Editing a minibinder against a DUF6314 family protein

The target is a DUF6314 family protein from Larsenimonas rhizosphaerae, or possibly one domain of it. The binder is a helical miniprotein of 72 residues. None of these designs has been made or assayed, so every structure and binding effect is a prediction.

Target sequence: MHCQPEIDDWLTAIIECRQALLNTCRYRFEAHPGPGSHSGWSGTGEGTATPEQDATGTVVRLYETGTFIDNAGHQSITRNVFRFTHAAERISLHHERRGPLHPVWLFDLVADPLNARRLVTDTPHLCGDDRYSAALTLQRGNMQLDWHIQGPRKNEYLRYYYRTA

Starting design: MSEKQKEAIELMEEAAEDYISGKISIKELALILMILAMDYGIEEVEPLTPKILKSNKEEIEEFKEFLKKLKQ

Predicted structure:
């Protein structure tokens, strides 16, 4: 019945994600705590996002600089580097908070078999006691990336919006 | 053909050789070829990349020869 259901769909999805990343110039995100979150982290962020690719173009680093305003009104400057590694059937996302020599793996995204415009975590990533899951939705040159981090002291929902100029 | 386009084709050749030698899969090869063709506007290669997914090693050897001729 199903011999090779995913081959062409994954390539298209991964390429479309890469092209959206390369056209990105701004980000905005919302952070909301869920039940059991000890941090209670809540607020919004926004700023510039600058893509940079390696020689083959399979690795795109998204350099983010902006501000975060928590729900108490406190403002902070934020800097983040997210590395998107495009590989066979998946995109691996790492956070390079401490530079490119100290990446932290977050999760892998694979094409959603039920929605060609969506990539989802295959298996939630376990980092210590925390589980990371995510979904990336493609919207004609824009991307939405939803995260969920769940653990004994964490229940954090983040939604990123990446926009072209 | 620009010098940057020739360099991209050299990267394509390296990727094809990596597949033939078993260092990367056919899926990784197809991804690399599509990216390089799109980024550098190599119109002769871009439409072929979906077919690469169904290629065997002998066909990839022929594709390498095609790339060498394309650089010239």
């Amino acid at each position: 019945m199903h011999c090779q259901p995913e081959i062409d769909d994954w390539l298209t999805a991964i390429i479309e994600c890469r092209q959206a990343l390369l056209n990105t110039c701004r980000y905005r995100f919302e952070a909301h705590p869920g039940p059991g979150s000890h941090s209670g982290w809540s607020g919004t962020g926004e700023g510039t996002a600058t893509p940079e690719q390696d020689a083959t173009g399979t690795v795109v680093r998204l350099y983010e600089t902006g501000t975060f305003i928590d729900n108490a009104g406190h403002q902070s400057i934020t800097r983040n580097v997210f590395r998107f590694t495009h590989a066979a059937e998946r995109i691996s996302l790492h956070h390079e908070r401490r530079g490119p020599l100290h990446p932290v793996w977050l999760f892998d995204l694979v094409a959603d078999p039920l929605n060609a415009r969506r990539l989802v975590t295959d298996t939630p990533h376990l980092c210590g006691d925390d589980r990371y899951s995510a979904a990336l939705t493609l919207q004609r040159g824009n991307m939405q990336l939803d995260w969920h981090i769940q653990g004994p002291r964490k229940n954090e929902y983040l939604r990123y919006y990446y926009r072209t100029a | 053909m620009s010098e940057k386009q020739k360099e991209a084709i050299e990267l394509m050749e390296e990727a094809a050789e990596d597949y033939i030698s078993g260092k990367i899969s056919i899926k990784e090869l197809a991804l690399i070829l599509m990216i390089l063709a799109m980024d550098y506007g190599i119109e002769e290669v871009e439409p072929l990349t979906p077919k690469i997914l169904k290629s065997n090693k002998e066909e990839i050897e022929e594709f390498k020869e095609f790339l060498k001729k394309l650089k010239q």

The starting design rests on the target through its second helix. At one end, binder K27 lies against target W10, A88 and E89, forming a salt bridge with E89, while binder E28 meets target A88. Next, binder L31 sits against target L11, I15, H86 and A87, and binder I35 against target I15, R18, G57 and T58. Flanking them, binder M34 touches target I15 and binder L36 touches target T56. At the far end, binder M38 covers target I15 and Q19, and binder D39 forms a salt bridge with target R18.

Each step edits the reference, meaning the best design so far, and is compared with it. Edited residues always belong to the binder.

Step 1 is K27->N + I35->E. K27 pairs with target E89, and I35 lies against target I15, R18, G57 and T58. The result is a large predicted loss, and the start remains the reference. The variant cannot be placed reliably on the target. Removing a salt bridge while pushing a carboxylate into a sheltered, nonpolar contact is a plausible cause.

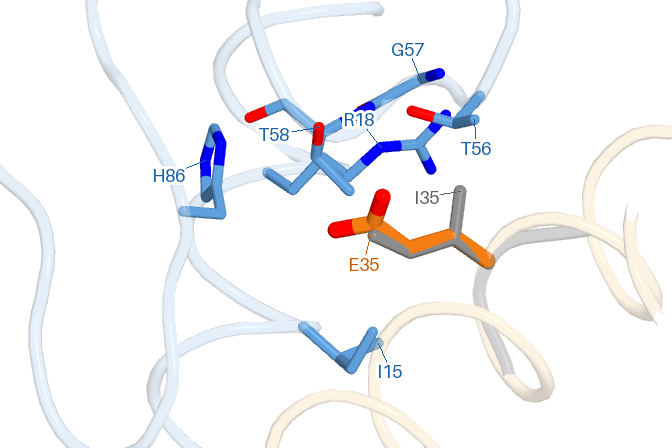
I35->E, overlaid on the earlier pose, with the old side chain gray, the new one orange and target I15, R18, T56, G57, T58 and H86 blue. Throughout, dashed lines are the polar contacts of just the one model drawn; a bond that most other predictions lack is treated as absent in the text.

Step 2 tries E28->F + L36->M, where E28 touches target A88 and L36 touches target T56. A large predicted loss follows. F28 now rests on target T58 and A87, and M36 still meets T56. The ring may be too bulky for this edge, but the contacts do not explain so steep a drop.

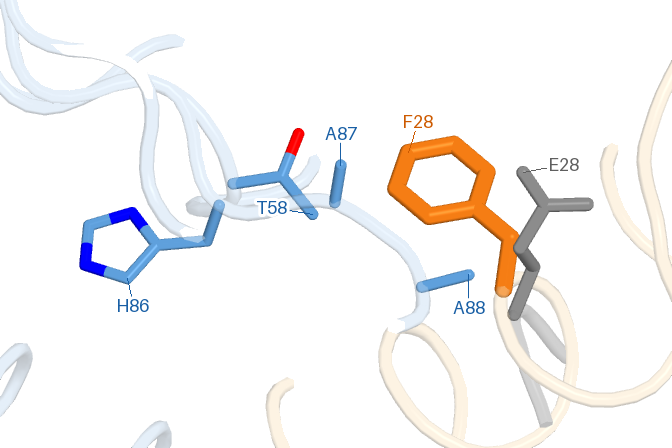
E28->F beside target T58, H86, A87 and A88.

Step 3 makes Y40->H + S55->A. Y40 only grazes target A55, and S55, in a binder loop, has no lasting contact. This is a predicted gain, and both edits enter the reference. Neither new residue holds a contact with the target, so any benefit may come through the binder's own fold, from either edit or both.

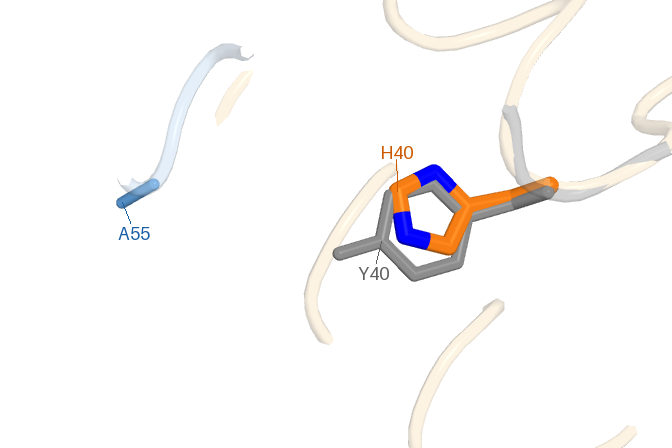
Y40->H near target A55.

Step 4 is K27->H + L36->Y. In the new reference, K27 lies on target W10 and pairs with E89, while L36 meets target T56. The pair brings a large predicted loss, with no dependable binding pose. Histidine is shorter than lysine and mostly neutral, so it probably cannot keep the salt bridge, and tyrosine may crowd the target loop.

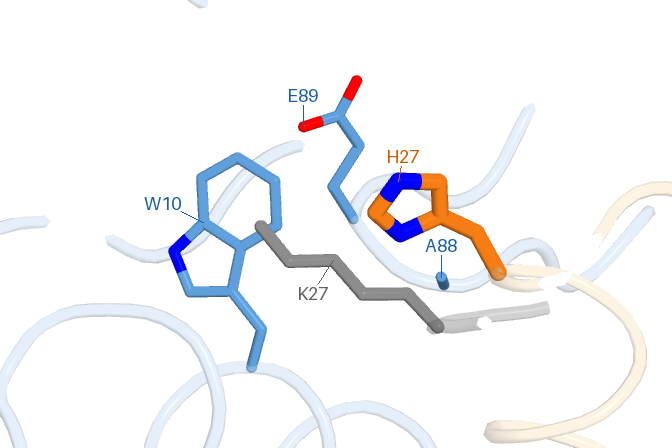
K27->H with target W10, A88 and E89.

Step 5 combines K27->N + L31->K. K27 meets target W10 and E89, and L31 nestles among target L11, I15, H86 and A87. The predicted loss is large, and the binder's position becomes uncertain. Besides giving up the charge that pairs with E89, the variant would have to bury a lysine in a mostly nonpolar site, which is likely costly.

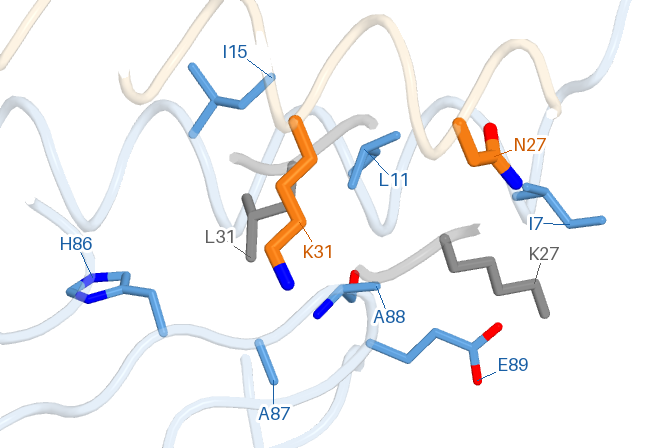
L31->K + K27->N with target I7, L11, I15, H86, A87, A88 and E89.

Step 6 tries K27->N + L36->H, changing the residues that face target W10 and E89, and target T56, respectively. It gives a predicted loss. N27 stays on W10 and hydrogen bonds to E89, H36 only brushes T56, and binder I35 slips off target I15. A neutral hydrogen bond may be a poor substitute for the salt bridge. Because a pose survives with N27 here, the charges placed at binder positions 35 and 31 probably deepen the losses in steps 1 and 5.

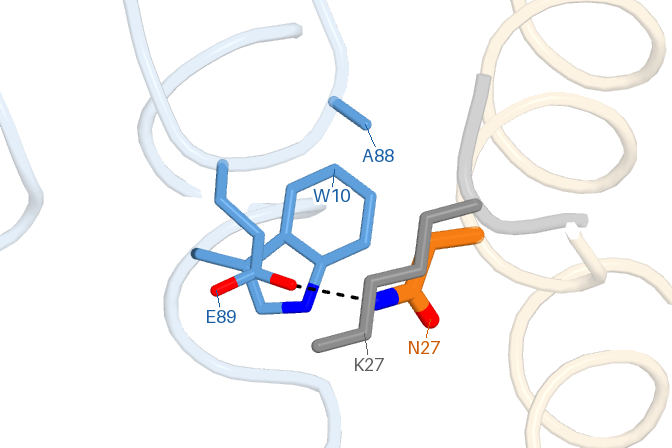
K27->N beside target W10, A88 and E89.

Step 7 makes K27->L + I35->P. K27 supplies the salt bridge to target E89, and I35 sits against target I15, R18, G57 and T58. The outcome is a large predicted loss, and no trustworthy pose emerges. Leucine cannot pair with a glutamate, and proline, lacking a backbone NH, probably distorts the binding helix.

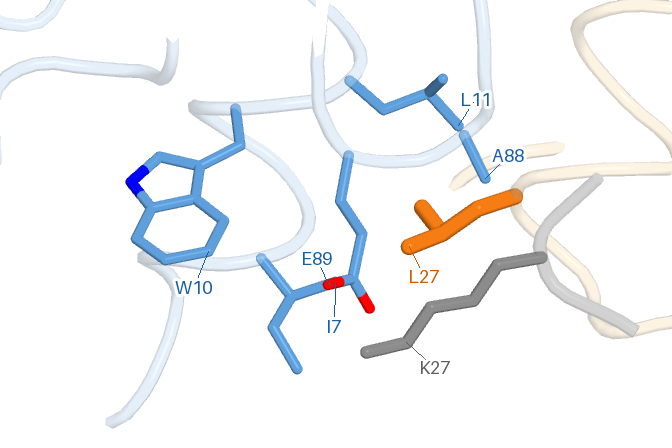
K27->L with target I7, W10, L11, A88 and E89.

Step 8 is M34->A + T49->I. M34 leans on target I15, while T49, in the third helix, has no persistent contact. A predicted gain results, and both edits are carried forward. A34 no longer reaches the target, I49 lightly touches target L11, and binder L31 loses its contact with target I15. The contacts alone do not account for the gain. Alanine's preference for helices or a more nonpolar surface at position 49 could contribute, but the step does not separate them.

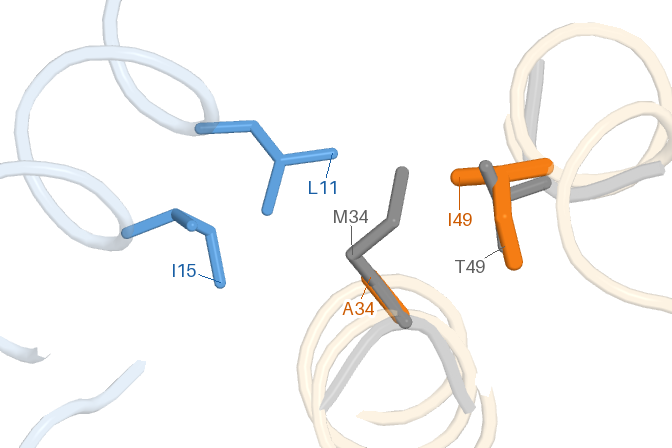
M34->A + T49->I near target L11 and I15.

Step 9 tries S25->V + D39->E. S25, in a loop, skims target A88, and D39 pairs with target R18. This comes out as a predicted loss. V25 has no stable contact, whereas E39 keeps the salt bridge and adds a hydrogen bond to target Q53. The longer acid may cost more to hold in place, or valine may suit the loop poorly.

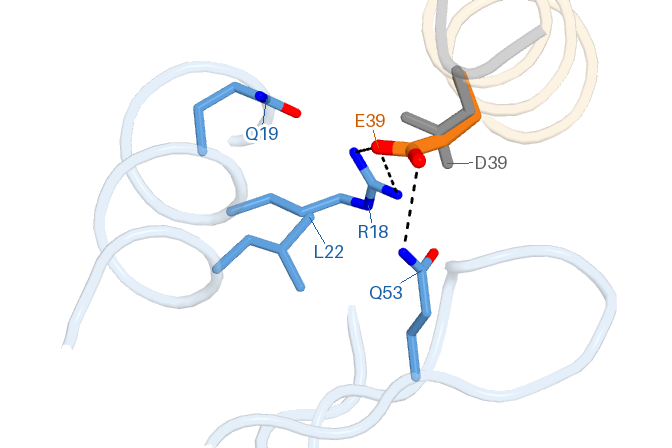
D39->E with target R18, Q19, L22 and Q53.

Step 10 makes S21->N + E43->K, in the first helix and a loop, where neither old residue engages the target. Predicted binding is essentially unchanged, and the reference stays as it is. The new side chains also make no lasting contact, which probably explains why even a charge reversal is tolerated.

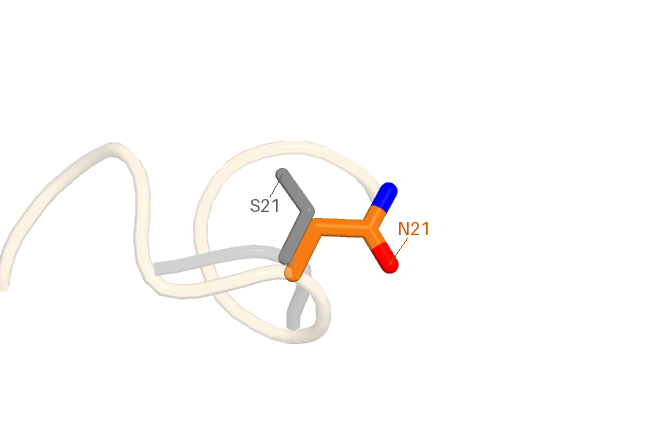
S21->N, with no target residue near enough to draw.

Step 11 is L31->D + D39->L. L31 now rests on target L11, H86 and A87, and D39 pairs with target R18. The swap produces a large predicted loss and leaves the pose unresolved. Both sites appear mismatched, with an acid facing a nonpolar patch and a hydrocarbon facing arginine.

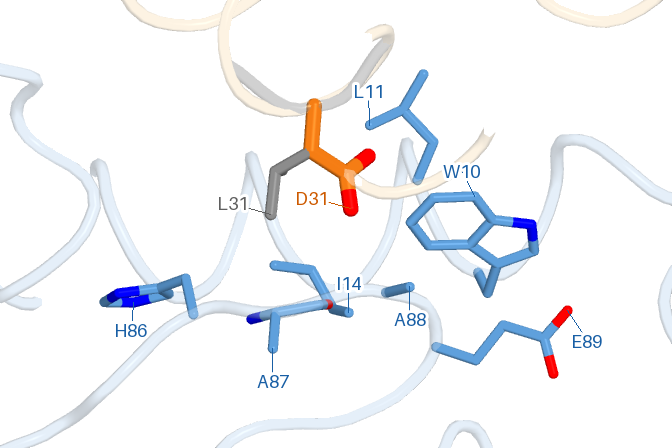
L31->D, overlaid on the earlier pose, with target W10, L11, I14, H86, A87, A88 and E89.

Step 12 combines E28->R + D39->S. E28 only brushes target A88 in this reference, and D39 holds the salt bridge to target R18. Together they cause a large predicted loss. R28 grazes target H86, A87 and A88, and S39 keeps just a hydrogen bond to R18. Elsewhere, binder L53 gains target I7, binder L11 loses a contact with target A55, and binder M38 leaves target Q19. The binder may be tilting as the R18 end loosens.

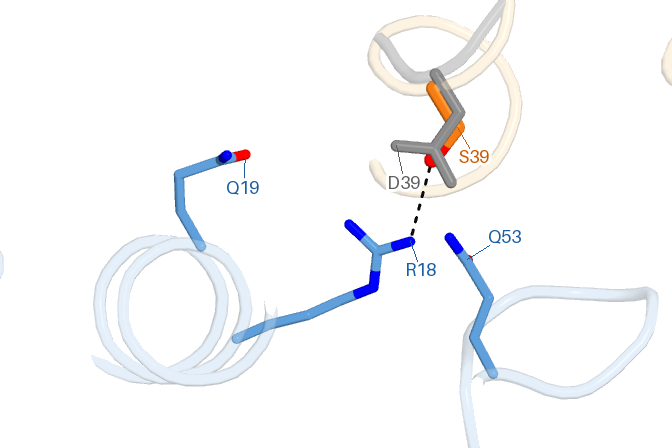
D39->S beside target R18, Q19 and Q53.

Step 13 tries L11->K + L31->F. Binder L11, in the first helix, touches target A55, and L31 meets target L11, H86 and A87. The variant shows a predicted loss. F31 keeps those partners and adds target I15, T58 and A88, and binder D39 gains a hydrogen bond to target Q53. However, K11 holds no contact and binder L36 comes off target T56. The ring may prop the binder away from that loop, or losing the leucine at position 11 may release it.

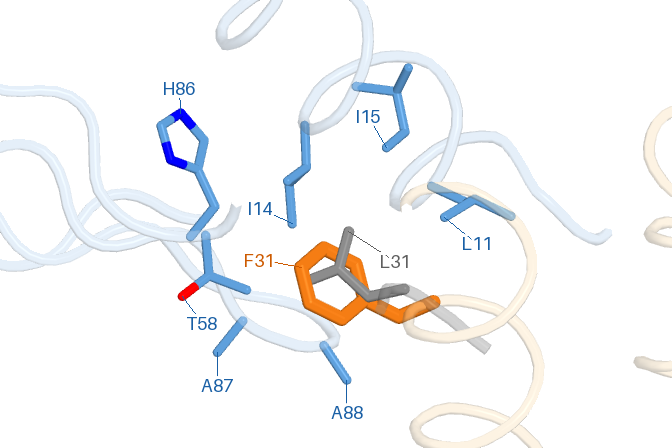
L31->F among target L11, I14, I15, T58, H86, A87 and A88.

Step 14 makes L31->M + L36->F. L31 lies on target L11, H86 and A87, and L36 on target T56. The change amounts to a large predicted loss. Both new residues keep the same partners, though binder L11 parts from target A55. So little change in contacts hardly explains the result, and suggests that side-chain shape matters here as well as nonpolar character.

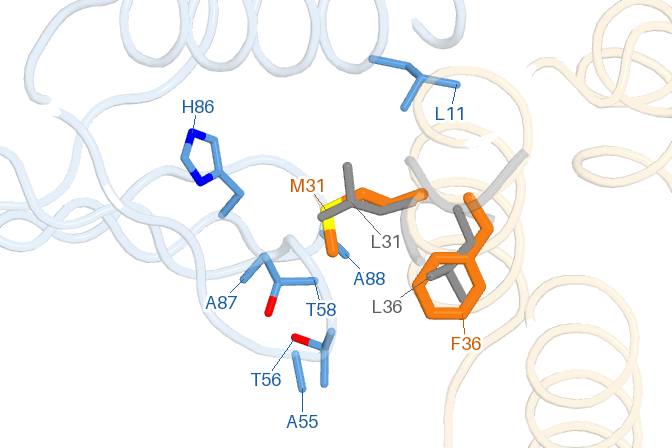
L31->M + L36->F with target L11, A55, T56, T58, H86, A87 and A88.

Step 15 is E28->D + D39->H, where E28 skims target A88 and D39 pairs with target R18. A large loss is predicted. D28 hydrogen bonds to the backbone of A88, but H39 makes only glancing contact with target R18 and Q53. As in step 12, binder L53 picks up target I7 and binder M38 leaves target Q19. The repeated pattern points to the missing carboxylate at position 39, although both steps also edit position 28.

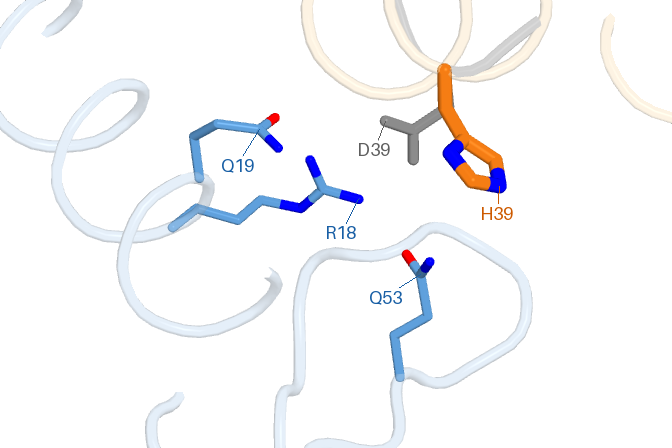
D39->H near target R18, Q19 and Q53.

Step 16 tries K27->I + I35->Y. K27 meets target W10 and E89, and I35 meets target I15, R18, G57 and T58. This leads to a large predicted loss. I27 touches the same residues without a salt bridge. Y35 keeps its neighbours and adds target H86, while binder L31 loses target A87. The missing charge and crowding by the ring are both plausible causes.

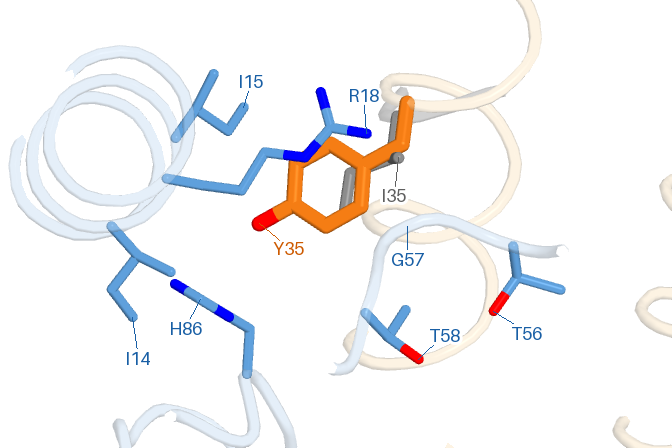
I35->Y with target I14, I15, R18, T56, G57, T58 and H86.

Step 17 combines M38->F + L53->A. M38 covers target I15 and Q19, and L53, in the third helix, lightly touches target D8, W10 and L11. The prediction is a large loss. F38 only grazes Q19, A53 has no lasting contact, and binder L11 and L36 come away from target A55 and T56. A rigid ring may follow this surface less well than methionine, and trimming L53 may weaken support for the binding helix.

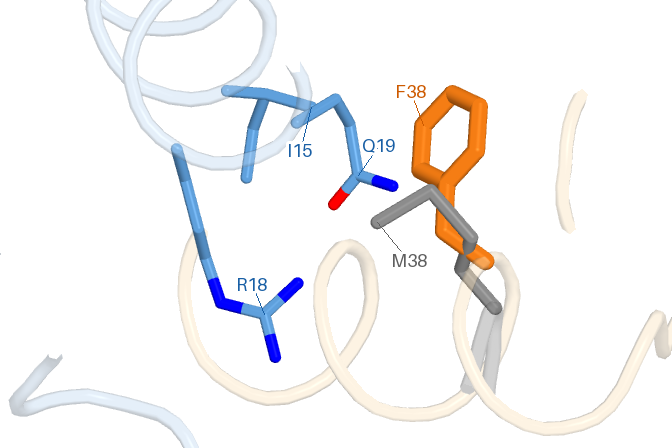
M38->F beside target I15, R18 and Q19.

The best design overall is the reference from step 8, carrying M34->A + Y40->H + T49->I + S55->A. It is a predicted gain over the start, and its interface is modelled with confidence.

Final design: MSEKQKEAIELMEEAAEDYISGKISIKELALILAILAMDHGIEEVEPLIPKILKANKEEIEEFKEFLKKLKQ

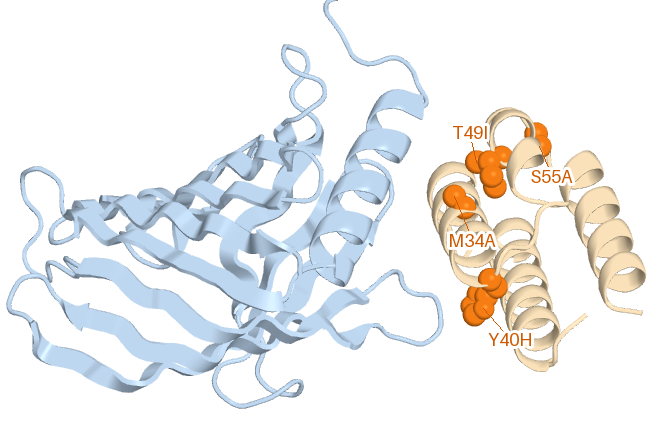
The whole final complex, with the target pale blue, the binder pale orange and side chains that differ from the start as orange spheres.

The predictions favor a helix with a nonpolar middle and a salt bridge at each end. Binder position 27 suits lysine, which lies along target W10 and pairs with E89, and position 39 suits aspartate, facing target R18. Between them, the preferred residues are leucine at 31, against target L11, H86 and A87, and isoleucine at 35, against target I15, R18, G57 and T58. A flexible methionine at 38 covers target I15 and Q19, while binder leucines 11 and 36 meet the target loop at A55 and T56.

Since all edits come in pairs, these preferences are inferences. The predictions disfavor removing either salt bridge, placing charge at 31 or 35, putting proline in the binding helix, and swapping its contact residues for aromatic rings, even where a ring touches more of the target. Both predicted gains leave these main positions intact and adjust the residues around them.